Designing an antibody Fv against a Hyphomicrobiales transcriptional regulator

The target is a transcriptional regulator from Hyphomicrobiales: MLYIGPMAKRHDTGLSLALKAMGTAEKLATELRITPQAVSQWEKVPLTRVFDVERATGISRHQLRPDFFGERPEAMA

The starting Fv, with heavy and light chains each numbered sequentially: VH: EVQLVESGGGLVQPGGSLRLSCAASGFTDKDYILHWVRQAPGKGLEWVGLIIMGAGPTIYDPKFQDRATISADNSKNTAYLQMNSLRAEDTAVYYCARQVSLPLKYWGQGTLVTVSS VL: DIQMTQSPSSLSASVGDRVTITCRASRDIYEFLNWYQQKPGKAPKVLIYYADRLQEGVPSRFSGSGSGTDYTLTISSLQPEDFATYYCLQDYGEELTFGQGTKVEIK

Folding the sequences together gives this model.
């Protein structure tokens, strides 16, 4: 059994949104083509996976990792 | 058709600095992770750090944290590695490598930095 | 930080031999383990990603296996073009770590 408690318990808000969008860690893992065990041990969406998770879930990088991306930026010229 | 090209290598005195460039071309995706990896002559690969192109967040191996800076000019699709306080052991071929889903899938040819008195 | 210990550091083998290279991580990396081949004067080339997935265009004589802390690259029947140095890379964390490399030489 994967070590994952109730969805988004003490976990990061961005990870919680990603899991909620997919419904289960298993469905997210399938979409990412990794194991549910790998997903279940995440405390945050890993920075190096953020674009894959954004594509899979529709949850923006700014919501997934606000600590690195912050609020959605205005257009920059 | 896709290409990464490092430049800026050469001979540097101990205590000096380097600034390397990695120019990307032929890629359609603007959101990617760019890594710097080095290899001393006859030695193994050593990860230096990464930058998230576009947004700009960086992560470094702690070994380099206080003397390396990775940056980017997104209008030129170019990443930079600045290293200060160079020592002889910093002599290496410096590679840039591009990650999408698969880590370090695309690599440049490398640029040699020689730190010698 | 995650340390990767690769073994052996070098080996000698003949064309047709089965070759096995191992990497051990200092902690569970949940199959976030990749294998690269490097020939002298060239940039590394990815062979295997996510422990056991063969990269497109890589010959099927290459295979990866493992879980937890222990991972293996196998070349089922060594070919002349396979004499090279091989590296593992963990990408479980946000900081990447290479193994020290394994040089495969002609016997």
């Amino acid at each position: 059994m994967l070590y994952i408690g109730p969805m988004a318990k003490r976990h990061d808000t961005g990870l919680s949104l990603a899991l909620k969008a997919m419904g289960t860690a298993e469905k997210l893992a399938t979409e990412l083509r990794i194991t549910p065990q790998a997903v279940s041990q995440w405390e945050k969406v890993p920075l190096t996976r953020v674009f894959d998770v954004e594509r899979a879930t529709g949850i923006s990088r700014h919501q997934l990792r606000p600590d690195f991306f912050g609020e959605r930026p205005e257009a920059m010229a | 058709e896709v290409q990464l090209v490092e430049s800026g290598g050469g001979l540097v005195q101990p205590g000096g600095s380097l600034r390397l460039s990695c120019a990307a071309s032929g890629f359609t995706d603007k959101d990617y992770i760019l890594h710097w990896v080095r290899q001393a002559p006859g030695k193994g690969l050593e990860w230096v750090g990464l930058i998230i192109m576009g947004a700009g967040p960086t992560i470094y191996d702690p070994k380099f944290q206080d003397r390396a800076t990775i940056s980017a000019d997104n209008s030129k699709n170019t990443a930079y590695l600045q290293m200060n306080s160079l020592r002889a052991e910093d002599t290496a071929v410096y590679y840039c490598a591009r990650q999408v889903s698969l880590p370090l899938k695309y690599w440049g040819q490398g640029t040699l930095v020689t730190v010698s008195s | 930080d995650i340390q990767m210990t690769q073994s052996p550091s070098s080996l000698s083998a003949s064309v047709g031999d089965r070759v096995t290279i191992t990497c051990r991580a200092s902690r569970d990396i949940y199959e976030f383990l990749n294998w690269y081949q490097q020939k002298p004067g060239k940039a590394p080339k990815v062979l295997i990603y996510y422990a056991d997935r063969l990269q497109e265009g890589v010959p099927s004589r290459f295979s990866g296996s493992g879980s937890g802390t222990d991972y293996t690259l196998t070349i089922s029947s060594l070919q002349p073009e396979d004499f090279a140095t091989y590296y593992c890379l963990q990408d479980y964390g946000e900081e990447l770590t290479f193994g020290q490399g394994t040089k495969v030489e002609i016997k």

All structures and binding changes described here are computed predictions, not measurements.

1. Q: What do heavy Ile33 to Met and light Leu96 to Phe do to predicted binding? A: They enhance it. Heavy Met33 rests against target Thr48 as the isoleucine did, while light Phe96 reaches that threonine where the leucine had no steady contact. The larger ring may fill a gap, though neither substitution is tested alone. Both enter the parent sequence, the best design so far, on which the next step builds.

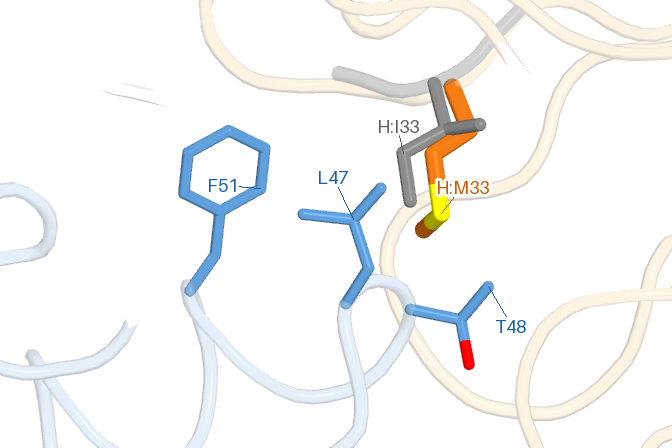
Heavy Ile33 to Met, with the old side chain gray, the new one orange, and target Leu47, Thr48 and Phe51 blue. The close-ups each come from a single predicted structure, whose polar contacts are dashed; the text goes by what most predictions agree on, which may be fewer bonds.

2. Q: What do heavy Pro57 to Tyr and light Tyr50 to Met do to the modelled interaction? A: They loosen it greatly. In the parent sequence, heavy Pro57 lies against target Phe68, and light Tyr50 meets target Ile34 and hydrogen-bonds to the Thr35 backbone. The variant cannot be placed reliably, so its contacts are unknown, and it is dropped.

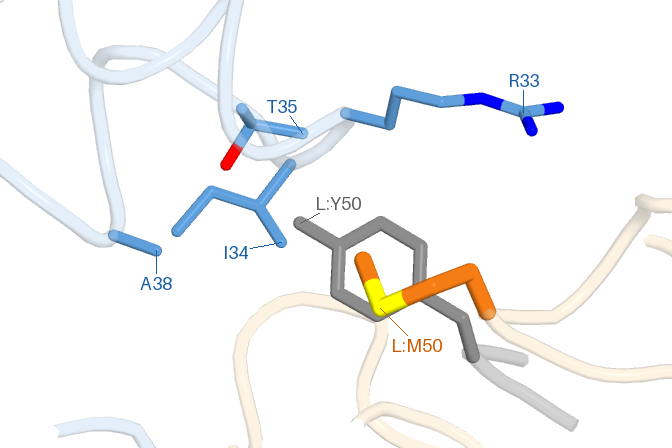
Light Tyr50 to Met, beside target Arg33, Ile34, Thr35 and Ala38.

3. Q: How does a variant with heavy Asp31 to Thr and light Glu31 to Arg compare with the parent sequence in predicted affinity? A: It falls far short. Heavy position 31 stays on target Phe51 but trades its salt bridge with Arg61 for a hydrogen bond and packing. Light position 31 reverses charge while still only grazing target Thr35. Losing acidic groups may be costly near this arginine-rich surface, but the two effects cannot be separated.

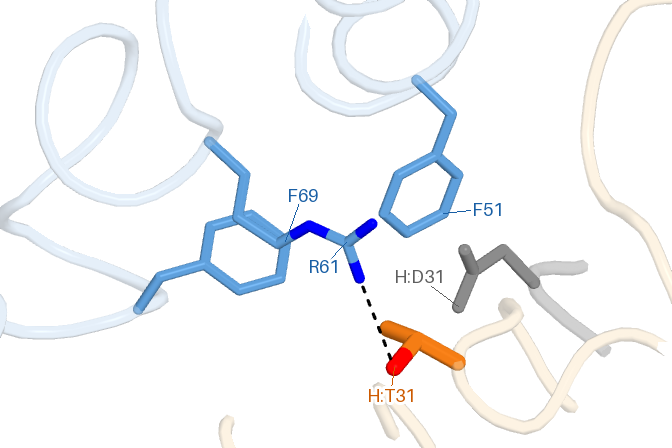
Heavy Asp31 to Thr, near target Phe51, Arg61 and Phe69.

4. Q: Does pairing heavy Asp31 to Thr with light Gly93 to Ser sacrifice predicted binding strength? A: Yes, a great deal. The salt bridge to target Arg61 again becomes a hydrogen bond, and light Ser93 loses the glycine's faint contact with target Thr48. Heavy Ile52 also leaves target Phe51, and light Glu94 loses its bond to the target Leu47 backbone, suggesting that this combination shifts the fit.

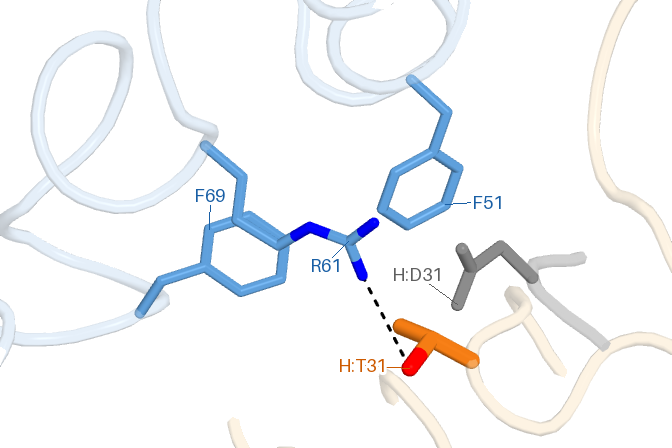
Target Phe51, Arg61 and Phe69 around heavy Asp31 to Thr.

5. Q: With heavy Thr58 to Met, heavy Ile59 to Met and light Tyr30 to Asn, where does computed binding stand? A: Far behind the parent sequence. Heavy Met58 loses a marginal contact with target Phe68, while heavy position 59 moves from target Leu47 to Phe68. Light Asn30 only skims target Ala38 and Gln41, perhaps being too short to cover them as the tyrosine did.

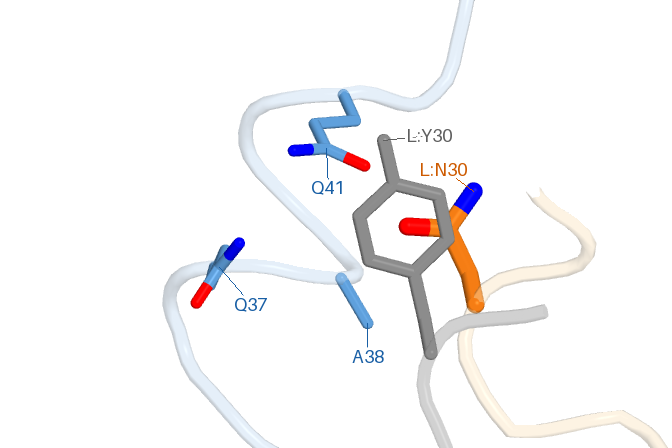
Light Tyr30 to Asn, beside target Gln37, Ala38 and Gln41.

6. Q: Which way does predicted binding move with light Phe32 to Leu and light Phe96 to Leu? A: Sharply downward. Light Leu32 still meets target Ile34, but light Leu96 gives up target Thr48, and light Tyr50 loses its bond to the target Thr35 backbone. A salt bridge gained between light Asp91 and target Arg49 apparently cannot compensate for replacing both rings.

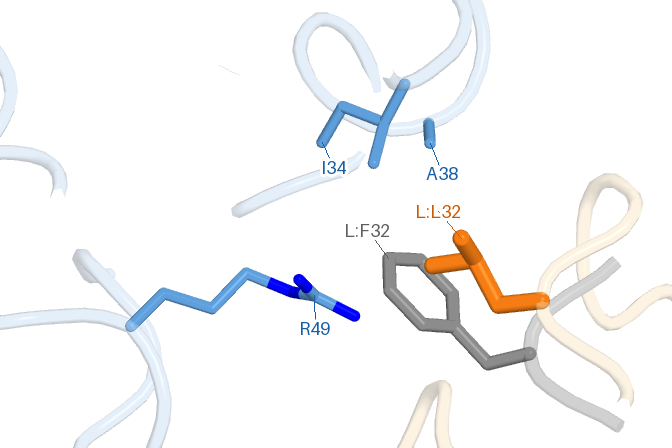
Light Phe32 to Leu, among target Ile34, Ala38 and Arg49.

7. Q: What do heavy Ile52 to Tyr, heavy Val100 to Phe and light Tyr50 to Ile do to expected binding? A: They impair it severely. Heavy Tyr52 keeps target Leu47, Phe51 and Phe69, adding Phe68 and a bond to the Leu47 backbone. Heavy Phe100 reaches target Phe51 and Arg55, where valine only brushed Asp52. However, light Ile50 cannot bond to target Thr35, and heavy Ser101 loses its bond to target Asp52. The added bulk may come at the expense of useful polar contacts.

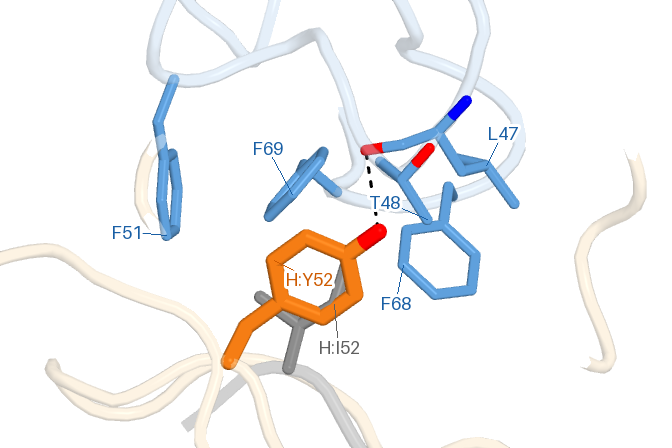
Heavy Ile52 to Tyr, with target Leu47, Phe51, Phe68 and Phe69.

8. Q: What happens to the modelled interaction with heavy Tyr32 to Arg, heavy Ser101 to Phe and light Phe32 to Leu? A: It loosens greatly. Beforehand, heavy Tyr32 grazes target Phe51, heavy Ser101 bonds to target Asp52, and light Phe32 rests on target Ile34. Phenylalanine lacks serine's hydrogen-bonding hydroxyl, but with no trustworthy placement for the variant, the cause stays uncertain.

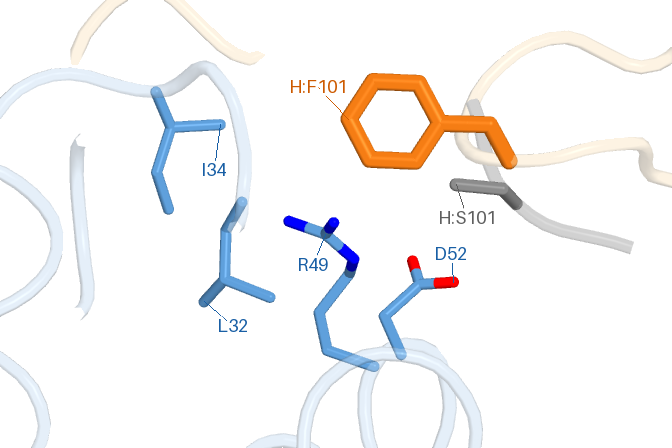
Heavy Ser101 to Phe, overlaid on the parent sequence's pose, near target Leu32, Ile34, Arg49 and Asp52.

9. Q: How does predicted affinity compare after heavy Leu102 to Met and light Tyr30 to Glu? A: It falls far short of the parent sequence. Heavy Met102 gives up the leucine's packing on target Arg49 for glancing contacts nearby. Light Glu30 retains target Ala38 and Gln41 and adds Gln37, yet a charged group may suit this uncharged patch less than a ring does.

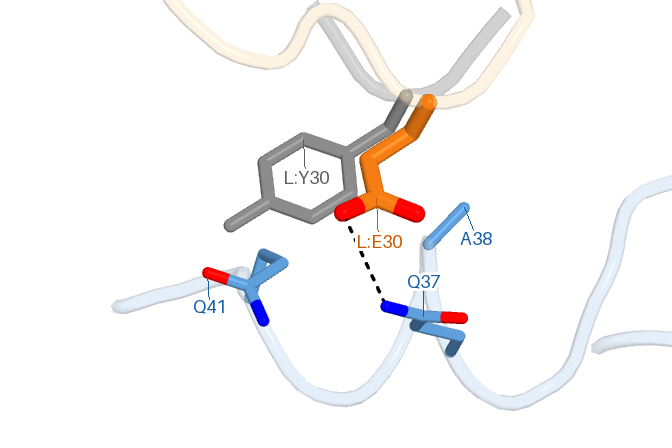
Light Tyr30 to Glu, beside target Gln37, Ala38 and Gln41.

10. Q: Do heavy Tyr32 to Glu and light Gly93 to Asn sacrifice computed binding strength? A: Yes, strength is lost. Heavy position 32 loses its slight touch on target Phe51, and light Asn93 stays marginal around target Trp42, Pro46 and Thr48. The cost may be indirect, since heavy Ser101 and Leu102 let go of target Asp52 and Arg49. The parent sequence remains that of step 1.

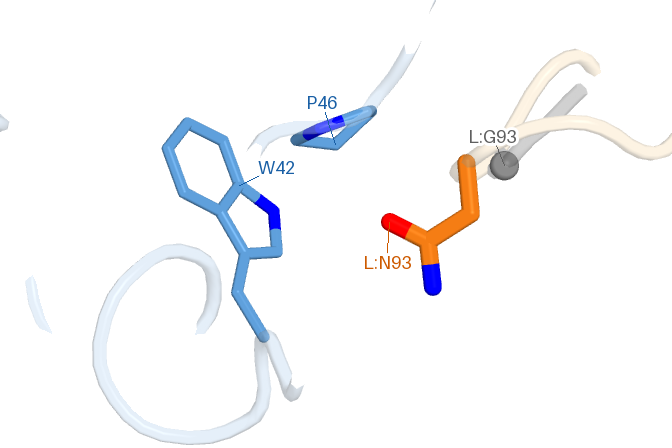
Light Gly93 to Asn, near target Trp42 and Pro46.

11. Q: Where do heavy Asp31 to Thr, heavy Lys105 to Ala and light Tyr92 to Asn put predicted binding? A: Ahead of the parent sequence, so all three are kept. Heavy Thr31 holds target Phe51 without the Arg61 salt bridge, heavy position 105 has no steady contact either way, and light position 92 goes from grazing target Gln41 to grazing Pro46 and Arg49. The gain may arise at target Arg49, which now packs against light Phe32 and forms a salt bridge and hydrogen bond with light Asp91.

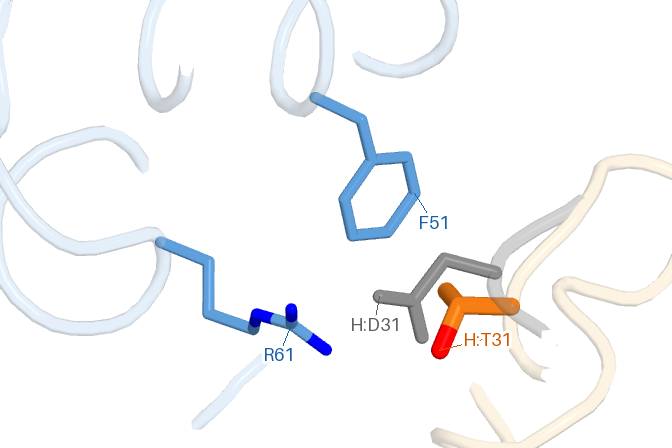
Heavy Asp31 to Thr, beside target Phe51 and Arg61.

12. Q: Which direction does modelled binding take with heavy Ile52 to Tyr, heavy Gln99 to Ser and light Tyr50 to Val? A: Steeply downward. Heavy Tyr52 again bonds to the target Leu47 backbone, but heavy Ser99 loses faint contacts with target Thr48 and Arg49, and light Val50 abandons target Ile34 and Thr35. As in step 7, crowding at heavy 52 or losing the ring at light 50 could be responsible.

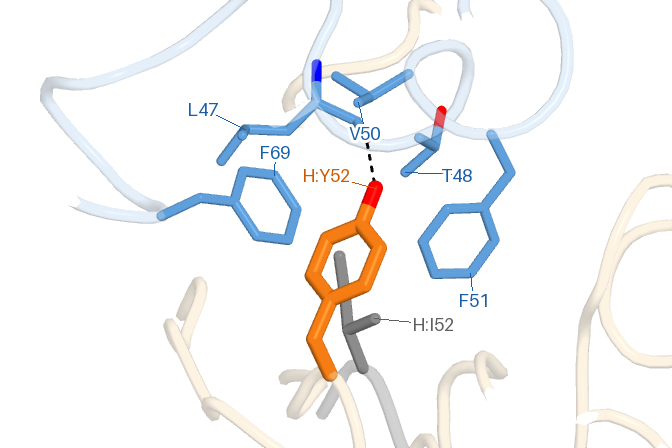
Heavy Ile52 to Tyr, with target Leu47, Thr48, Val50, Phe51 and Phe69.

13. Q: What do heavy Ile52 to Val, heavy Pro103 to Lys and light Gly93 to Ser do to predicted binding? A: They enhance it, and all three join the parent sequence. The smaller heavy Val52 keeps target Leu47, Phe51 and Phe69, and heavy position 103 stays off the interface. Light Ser93 loses the glycine's backbone bonds to target Thr48, but heavy Gln99 now bonds to that residue's backbone, light Asn92 bonds to target Gln41, and heavy Met33 reaches target Leu47. The loops may settle better together.

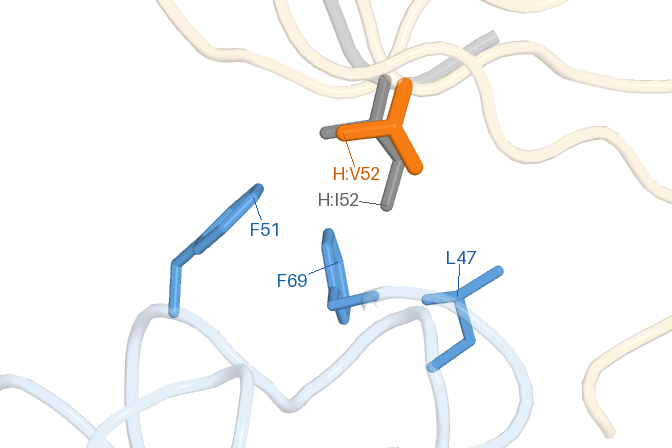
Heavy Ile52 to Val, among target Leu47, Phe51 and Phe69.

14. Q: What do heavy Met33 to Phe and heavy Leu102 to Lys do to the computed interaction? A: Nothing notable; it holds. Heavy Phe33 keeps target Leu47 and Phe51 and adds Thr48. Heavy Lys102 preserves packing on target Ile34 and bonds to the Leu32 backbone. Both seem to fill their predecessors' roles, and the parent sequence stays.

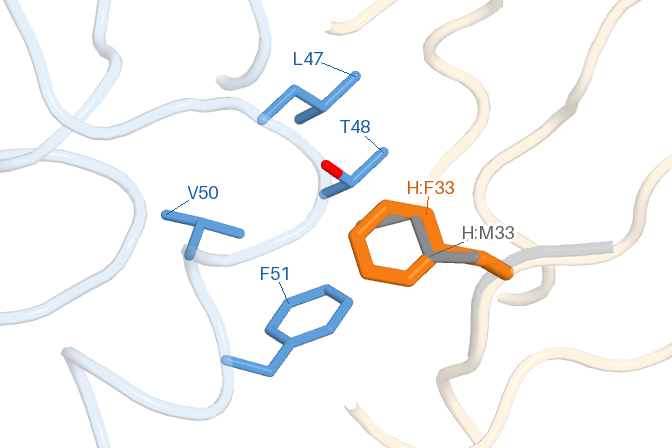
Heavy Met33 to Phe, near target Leu47, Thr48, Val50 and Phe51.

15. Q: How does a variant with heavy Pro57 to Trp and light Asn92 to Tyr compare in expected affinity? A: It falls far below the parent sequence. Light Tyr92 keeps the bond to target Gln41 and adds packing there. Heavy Trp57 stays on target Phe68 and bonds to its backbone, but loses Phe69. Together with step 2, this suggests that compact, rigid proline suits this part of CDR-H2.

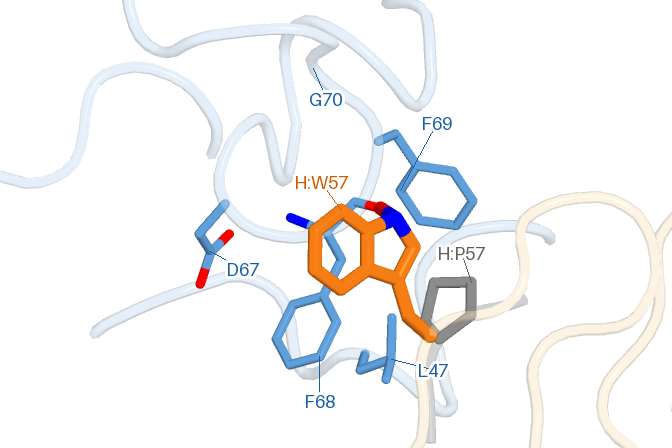
Heavy Pro57 to Trp, beside target Leu47, Asp67, Phe68 and Phe69.

16. Q: Do heavy Ala55 to Trp, light Phe32 to Trp and light Arg53 to Ser sacrifice predicted strength? A: Yes, heavily. Heavy Trp55 extends from target Phe69 to Arg61 and His62, and light Trp32 retains target Ile34, Ala38 and Arg49. Light Ser53, though, loses both packing and a backbone bond at target Arg33, and heavy Pro57 slips off target Phe69. Either the added bulk or the missing arginine could explain the drop.

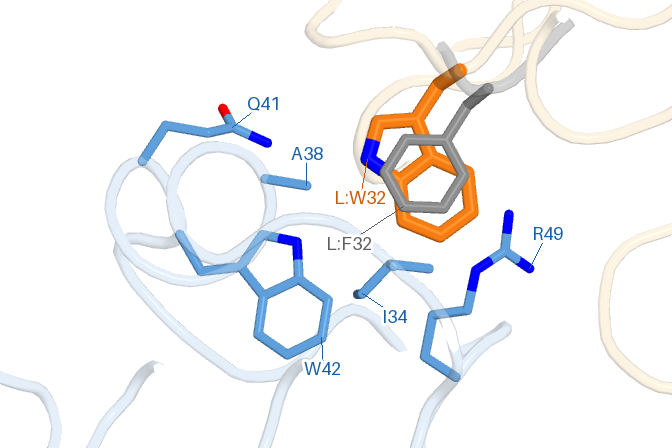
Light Phe32 to Trp, with target Ile34, Ala38, Gln41, Trp42 and Arg49.

17. Q: Where does modelled binding stand with heavy Val52 to Ala and light Phe32 to His? A: About level with the parent sequence, which is retained. Heavy Ala52 keeps only target Phe51, light His32 merely skims target Ile34 and Ala38, and heavy Ser101 loses its hydrogen bonds. A new salt bridge from heavy Asp29 to target Arg55, and heavy Pro57 reaching target Leu47, may offset those losses.

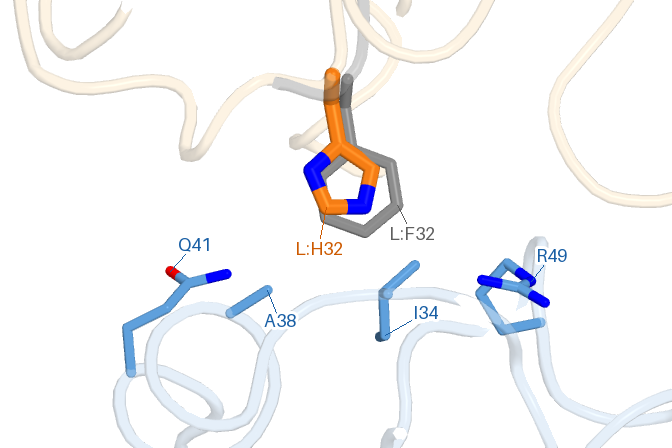
Light Phe32 to His, among target Ile34, Ala38, Gln41 and Arg49.

18. Q: Which way does predicted binding move with heavy Val52 to Ile, heavy Ala55 to Gly and light Tyr50 to Trp? A: It stays about flat, and none is kept. Heavy Ile52 makes the valine's contacts, while heavy Gly55 loses target Phe69. Light Trp50 covers target Ile34 and Thr35 without tyrosine's hydrogen bond, suggesting that the ring matters more than the hydroxyl.

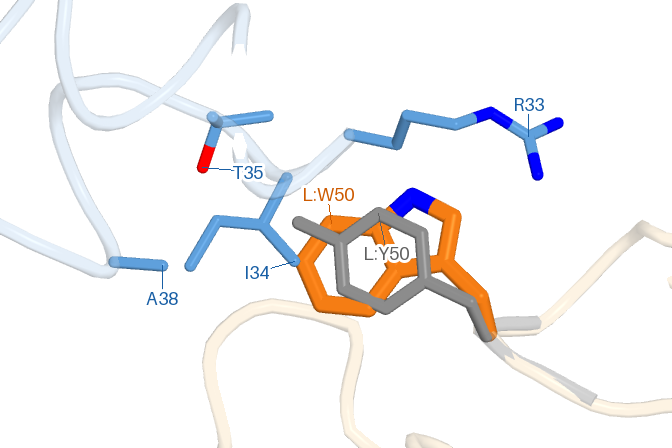
Light Tyr50 to Trp, beside target Arg33, Ile34, Thr35 and Ala38.

The best design comes from step 13 and is predicted to bind far better than the start, with a confidently modelled interface. It carries heavy Thr31, Met33, Val52, Lys103 and Ala105, and light Asn92, Ser93 and Phe96: VH: EVQLVESGGGLVQPGGSLRLSCAASGFTDKTYMLHWVRQAPGKGLEWVGLIVMGAGPTIYDPKFQDRATISADNSKNTAYLQMNSLRAEDTAVYYCARQVSLKLAYWGQGTLVTVSS VL: DIQMTQSPSSLSASVGDRVTITCRASRDIYEFLNWYQQKPGKAPKVLIYYADRLQEGVPSRFSGSGSGTDYTLTISSLQPEDFATYYCLQDNSEEFTFGQGTKVEIK

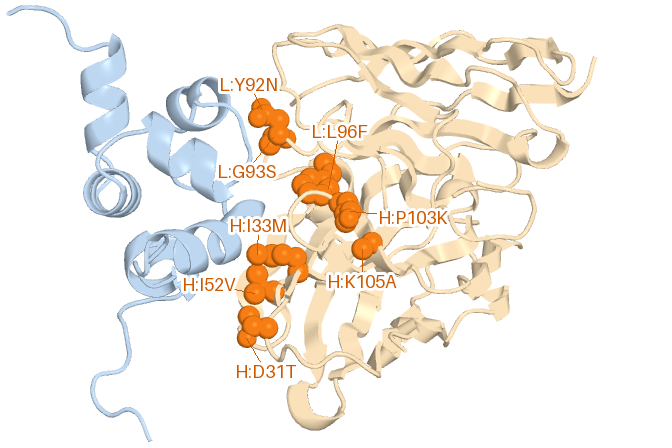
The final complex, with the target pale blue, the binder pale orange, and side chains that differ from the start as orange spheres.

Because every step combines substitutions, what this target wants at each position is an inference. Against target Leu47, Phe51, Phe68 and Phe69, the predictions favor a compact hydrophobic surface: Val or Ile at heavy 52, a small residue at heavy 55, Pro at heavy 57 and Ile at heavy 59, supported by Met or Phe at heavy 33. They also favor aromatic side chains at light 30 over target Gln37, Ala38 and Gln41, at light 32 and 50 around target Ile34, and at light 96 on target Thr48.

The favored polar contacts pair acidic light Asp91 and Glu94 with target Arg49 and Arg65, heavy Ser101 with target Asp52, and light Arg53 with the target Arg33 backbone.

The predictions argue against large aromatics at heavy 52, 55, 57 or 101, and against removing the rings at light 30, 32, 50 or 96. They also caution against judging a substitution by one combination: heavy Thr31 and light Ser93 fare badly together in one background, yet both belong to the best design.